The target is a DUF4054 domain-containing protein from Acinetobacter.

Target sequence: MNQESIMKVYEVGAFEKYEEGFHAFYRTLDKAKALRLCEKVQEHMLKIPKIDLSASDEEYKAHMEVCALTDKEFKNSTGVDLSLSDYANGFYEIQVHGFDLD

Starting minibinder sequence: MELIATLPKGTKLYRAESGLYYAAVEDEDGNVTWYAFNRKGDLIDELTQEPVPAEKAKFLSPHDLWRIKMLIRLHRAQQ

A model of the two together, with the target as the first chain:
């Protein structure tokens, strides 16, 4: 009764390293699905190259095209619509958080 | 306000005591347009402090909006 009355929800999200905030972008009751999505986010974030603040407008445009293609590939693979460039700058860590629903 | 950066095209980024950030863009006639940003680097309406679409920043390119967001995050990381 008591064990089975507690439903756990798993959030996949971005933890902001310097302000200690968690920003969930996906929720599921399936822990394995949350973990797989977390790995897929991290995998696809690695495909986004670094870009310097001094980059030219042409370099920036090319960078944003790479980001858009990566987001499309991620959505095709996972079904989740996410702008990976929002989190692929070293200020976030992708995490899975579990909590109880009452 | 504290000046924290000058962008390559001359836009100046400031931090106010409120914790908000402000970009000052000067046009050819010397008119200065101010844009407000929250701690996450999102463009906001200063009165409501709610995020607004990037298209509302008519004098900031998408590239400069990106620079501002990164500069705000860097500034916070050094605090």
């Amino acid at each position: 009764m008591n064990q089975e009355s507690i439903m756990k929800v798993y959030e996949v999200g971005a933890f902001e390293k310097y302000e200690e905030g968690f920003h969930a972008f996906y929720r599921t009751l399936d822990k394995a699905k949350a973990l797989r999505l977390c790995e897929k986010v991290q995998e696809h974030m690695l495909k986004i190259p670094k870009i310097d603040l001094s980059a030219s407008d042409e370099e920036y445009k090319a960078h944003m095209e790479v980001c858009a293609l990566t987001d499309k590939e991620f959505k095709n693979s996972t079904g989740v619509d996410l702008s990976l460039s929002d989190y692929a700058n070293g200020f976030y860590e992708i995490q899975v958080h579990g909590f109880d629903l009452d | 306000m504290e000046l924290i950066a000058t962008l390559p095209k001359g836009t100046k980024l400031y931090r106010a005591e409120s914790g908000l950030y402000y970009a000052a863009v000067e046009d050819e006639d010397g008119n200065v347009t101010w844009y407000a940003f929250n701690r996450k680097g999102d463009l906001i309406d200063e009165l409501t402090q709610e995020p607004v679409p990037a298209e509302k920043a008519k004098f900031l390119s998408p590239h400069d909006l990106w620079r501002i967001k990164m500069l705000i995050r860097l500034h916070r990381a050094q605090q």

The structures described here, and the effect of every mutation, come from computational prediction rather than measurement.

## K9Y+R39N+H63N

What happens when three polar binder residues change together? K9 and R39, both in loops, form salt bridges with the target's D57 and E19 respectively. On the binder's helix, H63 hydrogen-bonds to target D57 and rests against target Y60.

The variant is predicted to bind much more weakly than the starting design, and has no reliable bound structure. Both K9 and H63 are partners of D57, so disturbing that site is a plausible cause, though the mutations cannot be judged separately.

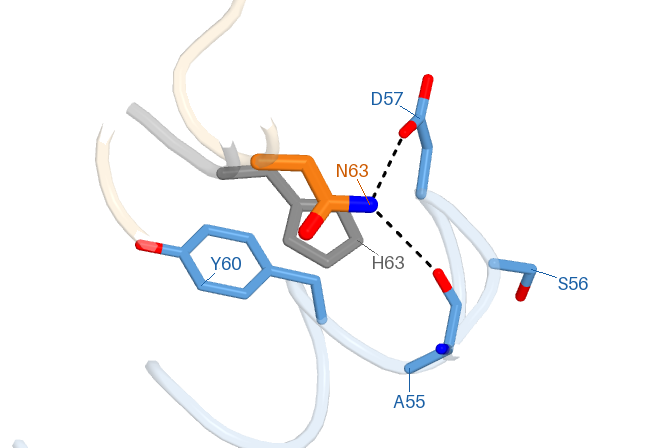
H63N beside target A55, S56, D57 and Y60, with the old side chain in gray, the new one in orange and target residues in blue. Throughout, dashed lines are the polar contacts of just the one model drawn; the discussion ignores those that don't recur across predictions.

## K9Y+R73W+R76A

Can uncharged side chains stand in for K9 and two helix arginines? Besides K9's salt bridge to target D57, this mutates R73, which lies against target F91 and Y92 and hydrogen-bonds to the latter, and R76, which pairs with target E16 and E19.

A weaker binder is expected, and the model cannot place it with confidence. Removing so much positive charge opposite acidic residues probably costs more than the new rings can offer.

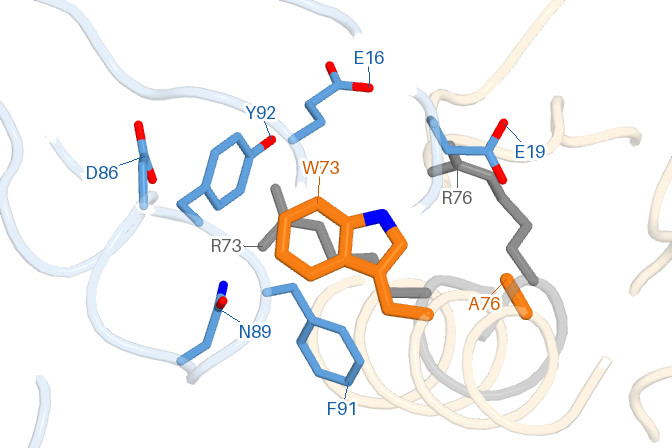
R73W+R76A with target E16, E19, F91 and Y92.

## R39S+H63Y

Suppose K9 stays: can the binder trade R39, the partner of target E19, for serine, and H63 for a larger ring?

This variant is predicted to bind far worse, with no dependable position on the target. Tyrosine may be too long to reproduce histidine's hydrogen bond to target D57 while fitting against Y60, although R39S could also contribute.

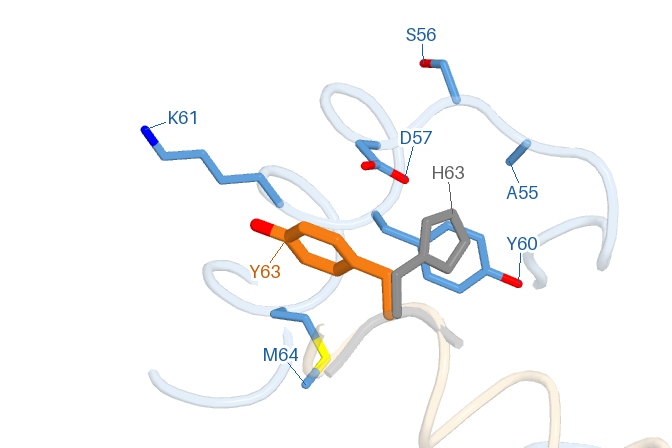
H63Y among target residues including D57, Y60, K61 and M64.

## H63M+L74V

How about a flexible, nonpolar methionine at binder position 63, between target D57 and Y60? It comes with a shortening of L74, a helix residue touching target F91.

Binding is predicted to be much weaker, and no convincing complex emerges. Methionine cannot donate histidine's hydrogen bond, and valine has less reach than leucine. H63 is now the common element in three steep declines, which suggests that it matters without isolating it.

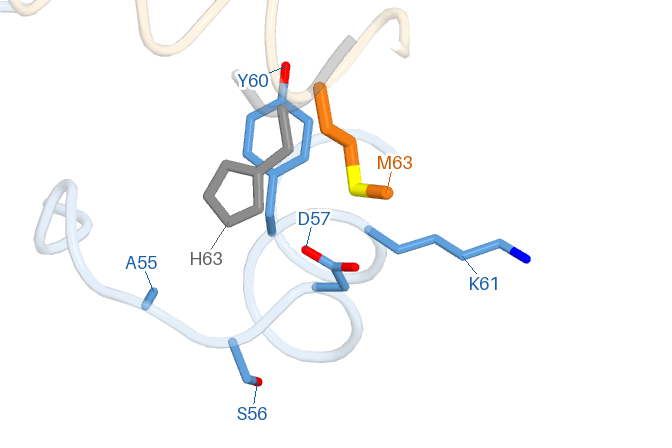
H63M near target A55, S56, D57, Y60 and K61.

## W66A+L74Y

What if the binder's helix gives up a ring in one place and gains one in another? W66 lies across target I51, D52, L53 and Y60, while L74 meets target F91.

The result is expected to be a far weaker binder, and its placement is uncertain. Alanine would leave most of tryptophan's largely hydrophobic patch uncovered, and tyrosine may crowd F91.

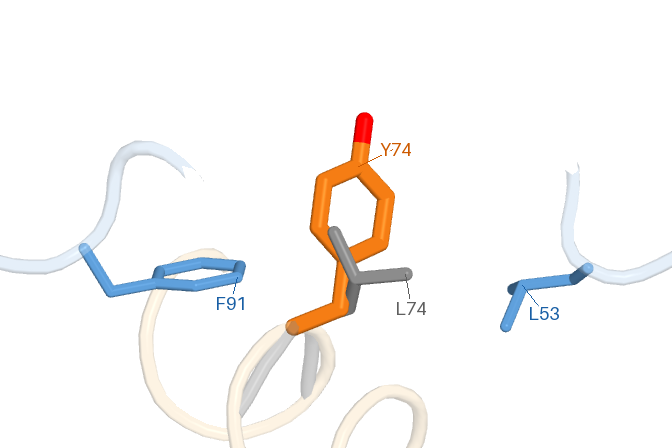
L74Y with target L53 and F91, laid onto the earlier design's pose.

## T33S+F59K

Do residues outside the contact surface matter? The binder's T33, in a strand, and F59, in a loop, have no consistent contact with the target.

Predicted binding is essentially unchanged, so the starting design remains the current lead. Neither new side chain engages the target, which presumably explains why even replacing an aromatic ring with a charge passes unnoticed.

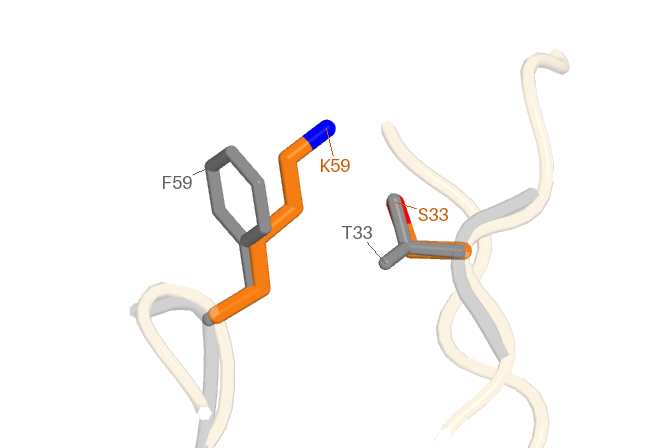
T33S+F59K, with no target residue close enough to draw.

## S18N+K69H

Does the same hold for binder S18, in a loop, and K69, on the helix? Neither has a lasting contact with the target.

This variant is predicted to bind more tightly and becomes the current lead. N18 and H69 make no steady contact either, but the binder's R73 gains a salt bridge to target E16. The effect may be indirect, perhaps through H69, a helical turn from R73, but the contacts do not show which mutation is responsible.

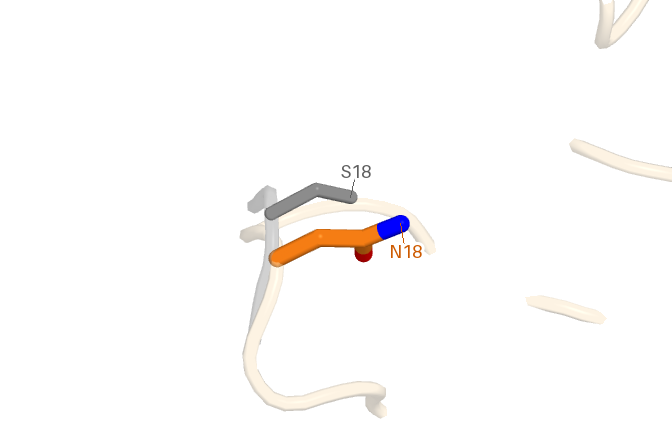
S18N, with no target residue near enough to be shown.

## W66R+A77R

Can arginine serve where the helix meets the target's nonpolar side chains? In the current lead, W66 covers target I51, L53 and Y60, and A77 sits against target Y18.

The prediction is for much weaker binding, with no trustworthy arrangement of the two chains. Arginine would put a charge on the hydrophobic patch under W66, and may be too bulky for the place alanine occupies. Either could account for the drop.

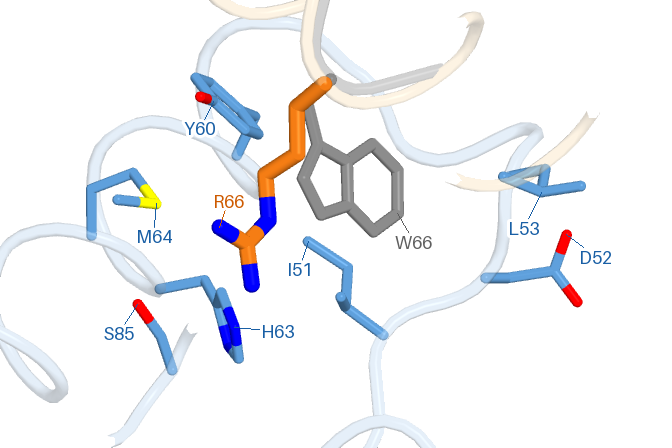
W66R with target residues including I51, D52, L53 and Y60, laid onto the earlier design's pose.

## K40R+I44V

What do two conservative loop mutations do? Binder K40 and I44 both lack steady contact with the target.

The variant is predicted to bind about as well as the current lead, and is not kept. R40 forms a salt bridge with target E16 and leans on E19, as R39 now also does, while V44 stays out of contact. Meanwhile the binder's R76 loses its bridge to E16, so the glutamate may simply have exchanged partners.

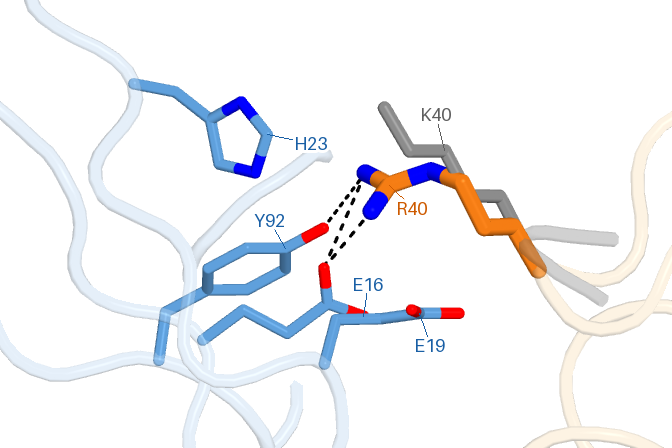
K40R with target E16, E19, H23 and Y92.

## R39K+R67Y+L74V

How interchangeable are side chains that can do similar jobs? Binder R39 pairs with target E19, R67 on the helix hydrogen-bonds to the backbone of target L53 and A55, and L74 touches target F91.

This combination is predicted to bind worse than the current lead. K39 keeps the salt bridge, and Y67 keeps the backbone bonds while also resting on L53, but V74 scarcely reaches F91. Binder K40 picks up target E16 and the E20 backbone, while R76 loses its bridge to E16 and its packing on E19. The thinner contact with F91 is a likely contributor, consistent with the earlier L74V variant.

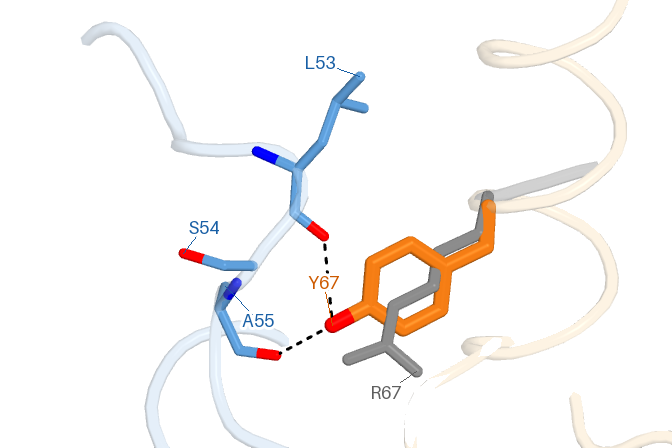
R67Y beside target L53, S54 and A55.

## R73Y+A77V

Would the target's aromatic residues prefer a ring and a branched side chain? Binder R73 pairs with target E16 and lies against F91 and Y92, and A77 touches target Y18.

The variant is expected to be a weaker binder. Y73 hydrogen-bonds to E16 and contacts both it and F91, but no longer touches Y92, while V77 still meets Y18. Arginine probably suits this spot because it offers both a charge for the glutamate and a long surface for the rings, though valine's extra bulk may also count.

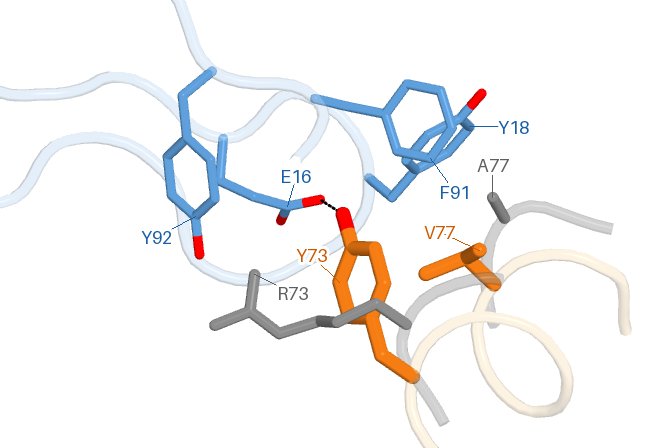
R73Y+A77V with target E16, Y18, F91 and Y92.

## K40R+R67I+I68V

What happens when K40R is joined by two helix mutations? In the current lead, K40 and I68 have no steady target contact, while R67 hydrogen-bonds to the backbone of target L53 and A55.

Tighter binding is predicted, and all three mutations pass into the current lead. R40 lies against target E16 and forms a salt bridge with it, again as R76 loses its own. I67 only grazes L53, and V68 makes no steady contact. R67's backbone bonds therefore seem dispensable. Since K40R brought no gain alongside I44V, the helix mutations may contribute, but the contacts do not explain how.

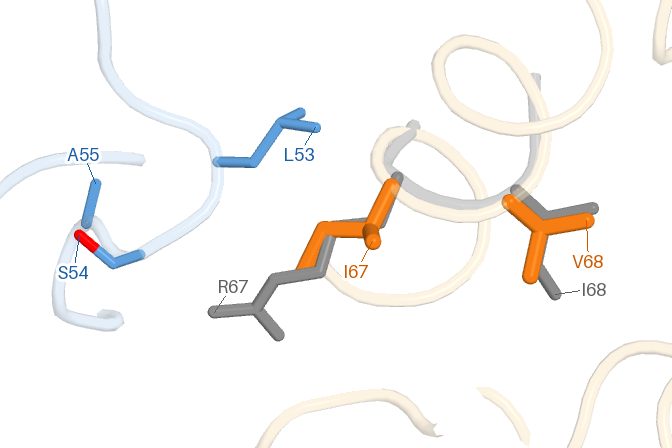
R67I+I68V near target L53, S54 and A55.

## R39K+H63R+R73H

Can the binder's lysine, arginine and histidine substitute for one another? R39 pairs with target E19. H63 now hydrogen-bonds to the target's A55 backbone as well as D57, and touches Y60. R73 engages target E16, F91 and Y92.

The variant is predicted to bind far more weakly, and the model finds no secure placement. Shape and reach likely matter here: arginine is much longer than H63, while histidine is shorter than R73 and usually uncharged.

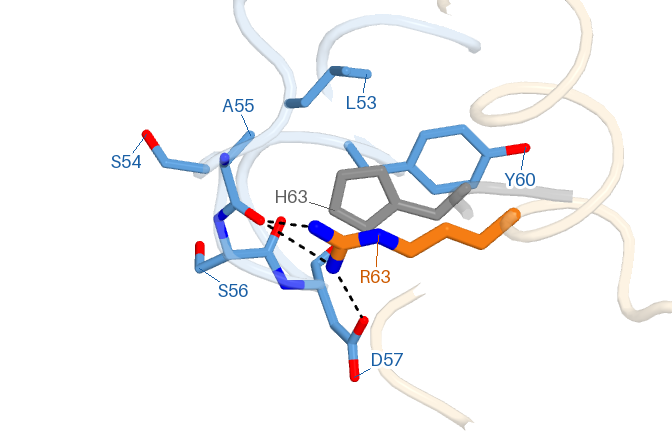
H63R with target residues including A55, D57 and Y60.

## M70L+R73V+A77D

What about three mutations along one face of the binder's helix? M70 spans target L53, N89 and F91, R73 reaches target E16, F91 and Y92, and A77 meets target Y18.

A much weaker binder is expected, with its bound structure left unresolved. Valine cannot make R73's polar contacts, aspartate brings negative charge toward an already acidic region, and leucine may lack methionine's reach. Their shares of the loss are unknown.

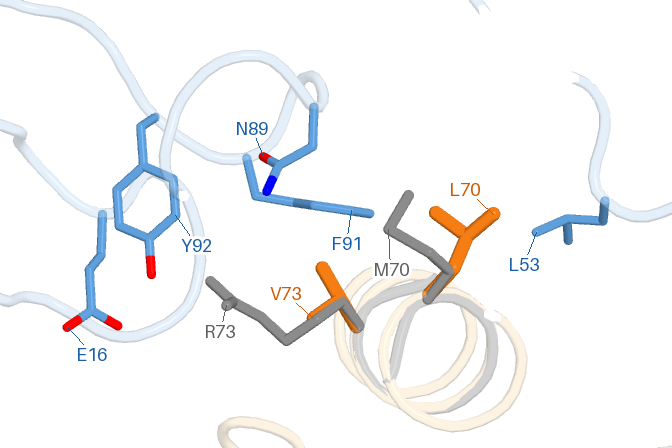
M70L+R73V with target E16, L53, N89, F91 and Y92, laid onto the earlier design's pose.

## T33S+R39G

What follows from removing a side chain altogether? Binder R39 rests on target E19 and forms a salt bridge with it, while T33 has no steady target contact.

This variant is predicted to bind better and takes over as the current lead. G39 hardly touches E19, and S33 remains out of contact. T33S made no difference when paired with F59K, so R39G is the likelier cause. Glycine might ease the loop's conformation or reduce crowding beside R40, but the contacts do not show why. Losing R39's salt bridge is thus an unlikely explanation for the earlier declines.

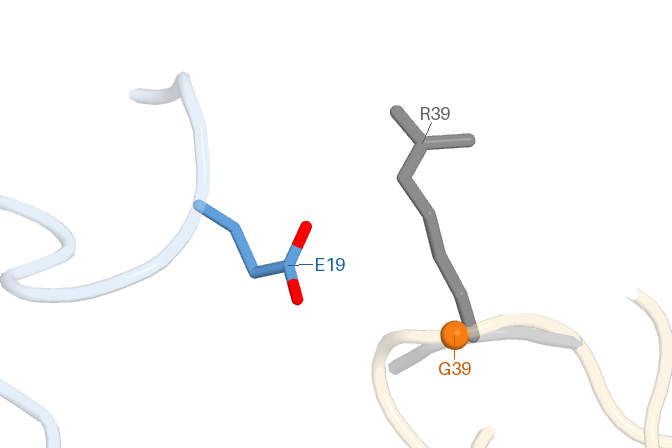
R39G opposite target E19.

## M70F+L74Q+H75A

Could target F91 take an aromatic neighbor and a polar one? Binder M70 touches target L53, N89 and F91, L74 also touches F91, and H75 has no consistent target contact.

Predicted binding is far weaker, and no reliable complex forms in the model. Rigid phenylalanine may not fit where methionine can bend, and glutamine would set a polar group against the F91 ring.

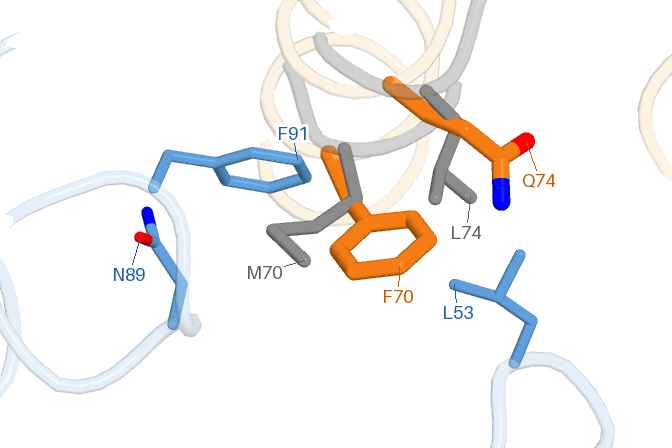
M70F+L74Q with target L53, N89 and F91.

## W66V+L71W+R76Y

Can tryptophan move to another place on the binder's helix? W66 covers target I51, L53 and Y60, L71 touches L53, and R76, which becomes tyrosine, pairs with target E19.

The variant is predicted to bind much worse, with no confident location on the target. Valine probably covers too little of the W66 patch, W71 may crowd L53, and tyrosine cannot form R76's salt bridge.

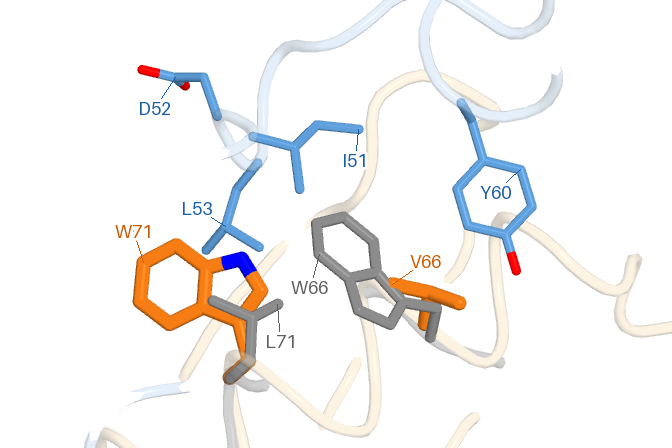
W66V+L71W with target I51, D52, L53 and Y60, laid onto the earlier design's pose.

## What the predictions favor

The best design carries S18N+T33S+R39G+K40R+R67I+I68V+K69H. It is predicted to bind much more tightly than the starting design, and its interface is modelled with confidence.

Final sequence: MELIATLPKGTKLYRAENGLYYAAVEDEDGNVSWYAFNGRGDLIDELTQEPVPAEKAKFLSPHDLWIVHMLIRLHRAQQ

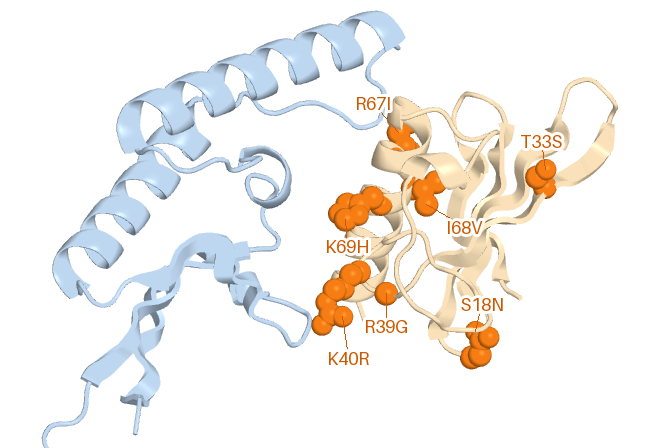
The whole final complex, with the target in pale blue, the binder in pale orange and side chains that differ from the start as orange spheres.

The predictions favor a binder helix with a well-fitted hydrophobic face: a large aromatic W66 on target I51, L53 and Y60, a flexible M70 across L53, N89 and F91, leucines at 71 and 74 against L53 and F91 respectively, and a small A77 against Y18.

Around that face, they favor polar partners for the target's acidic residues. Binder H63 hydrogen-bonds to D57 while resting on Y60, and K9 adds a salt bridge to D57. R40 and R73 pair with E16, R73 also engages F91 and Y92, and R76 pairs with E19.

The mutations to avoid appear to be replacing H63 or R73, shrinking or charging W66, and changing the size or polarity of the other residues on the hydrophobic face. These were always tested in combination, so each preference is an inference. Predicted gains come from the margins of the interface, where a design can shed the polar contacts of R39 and R67 and still be expected to bind better.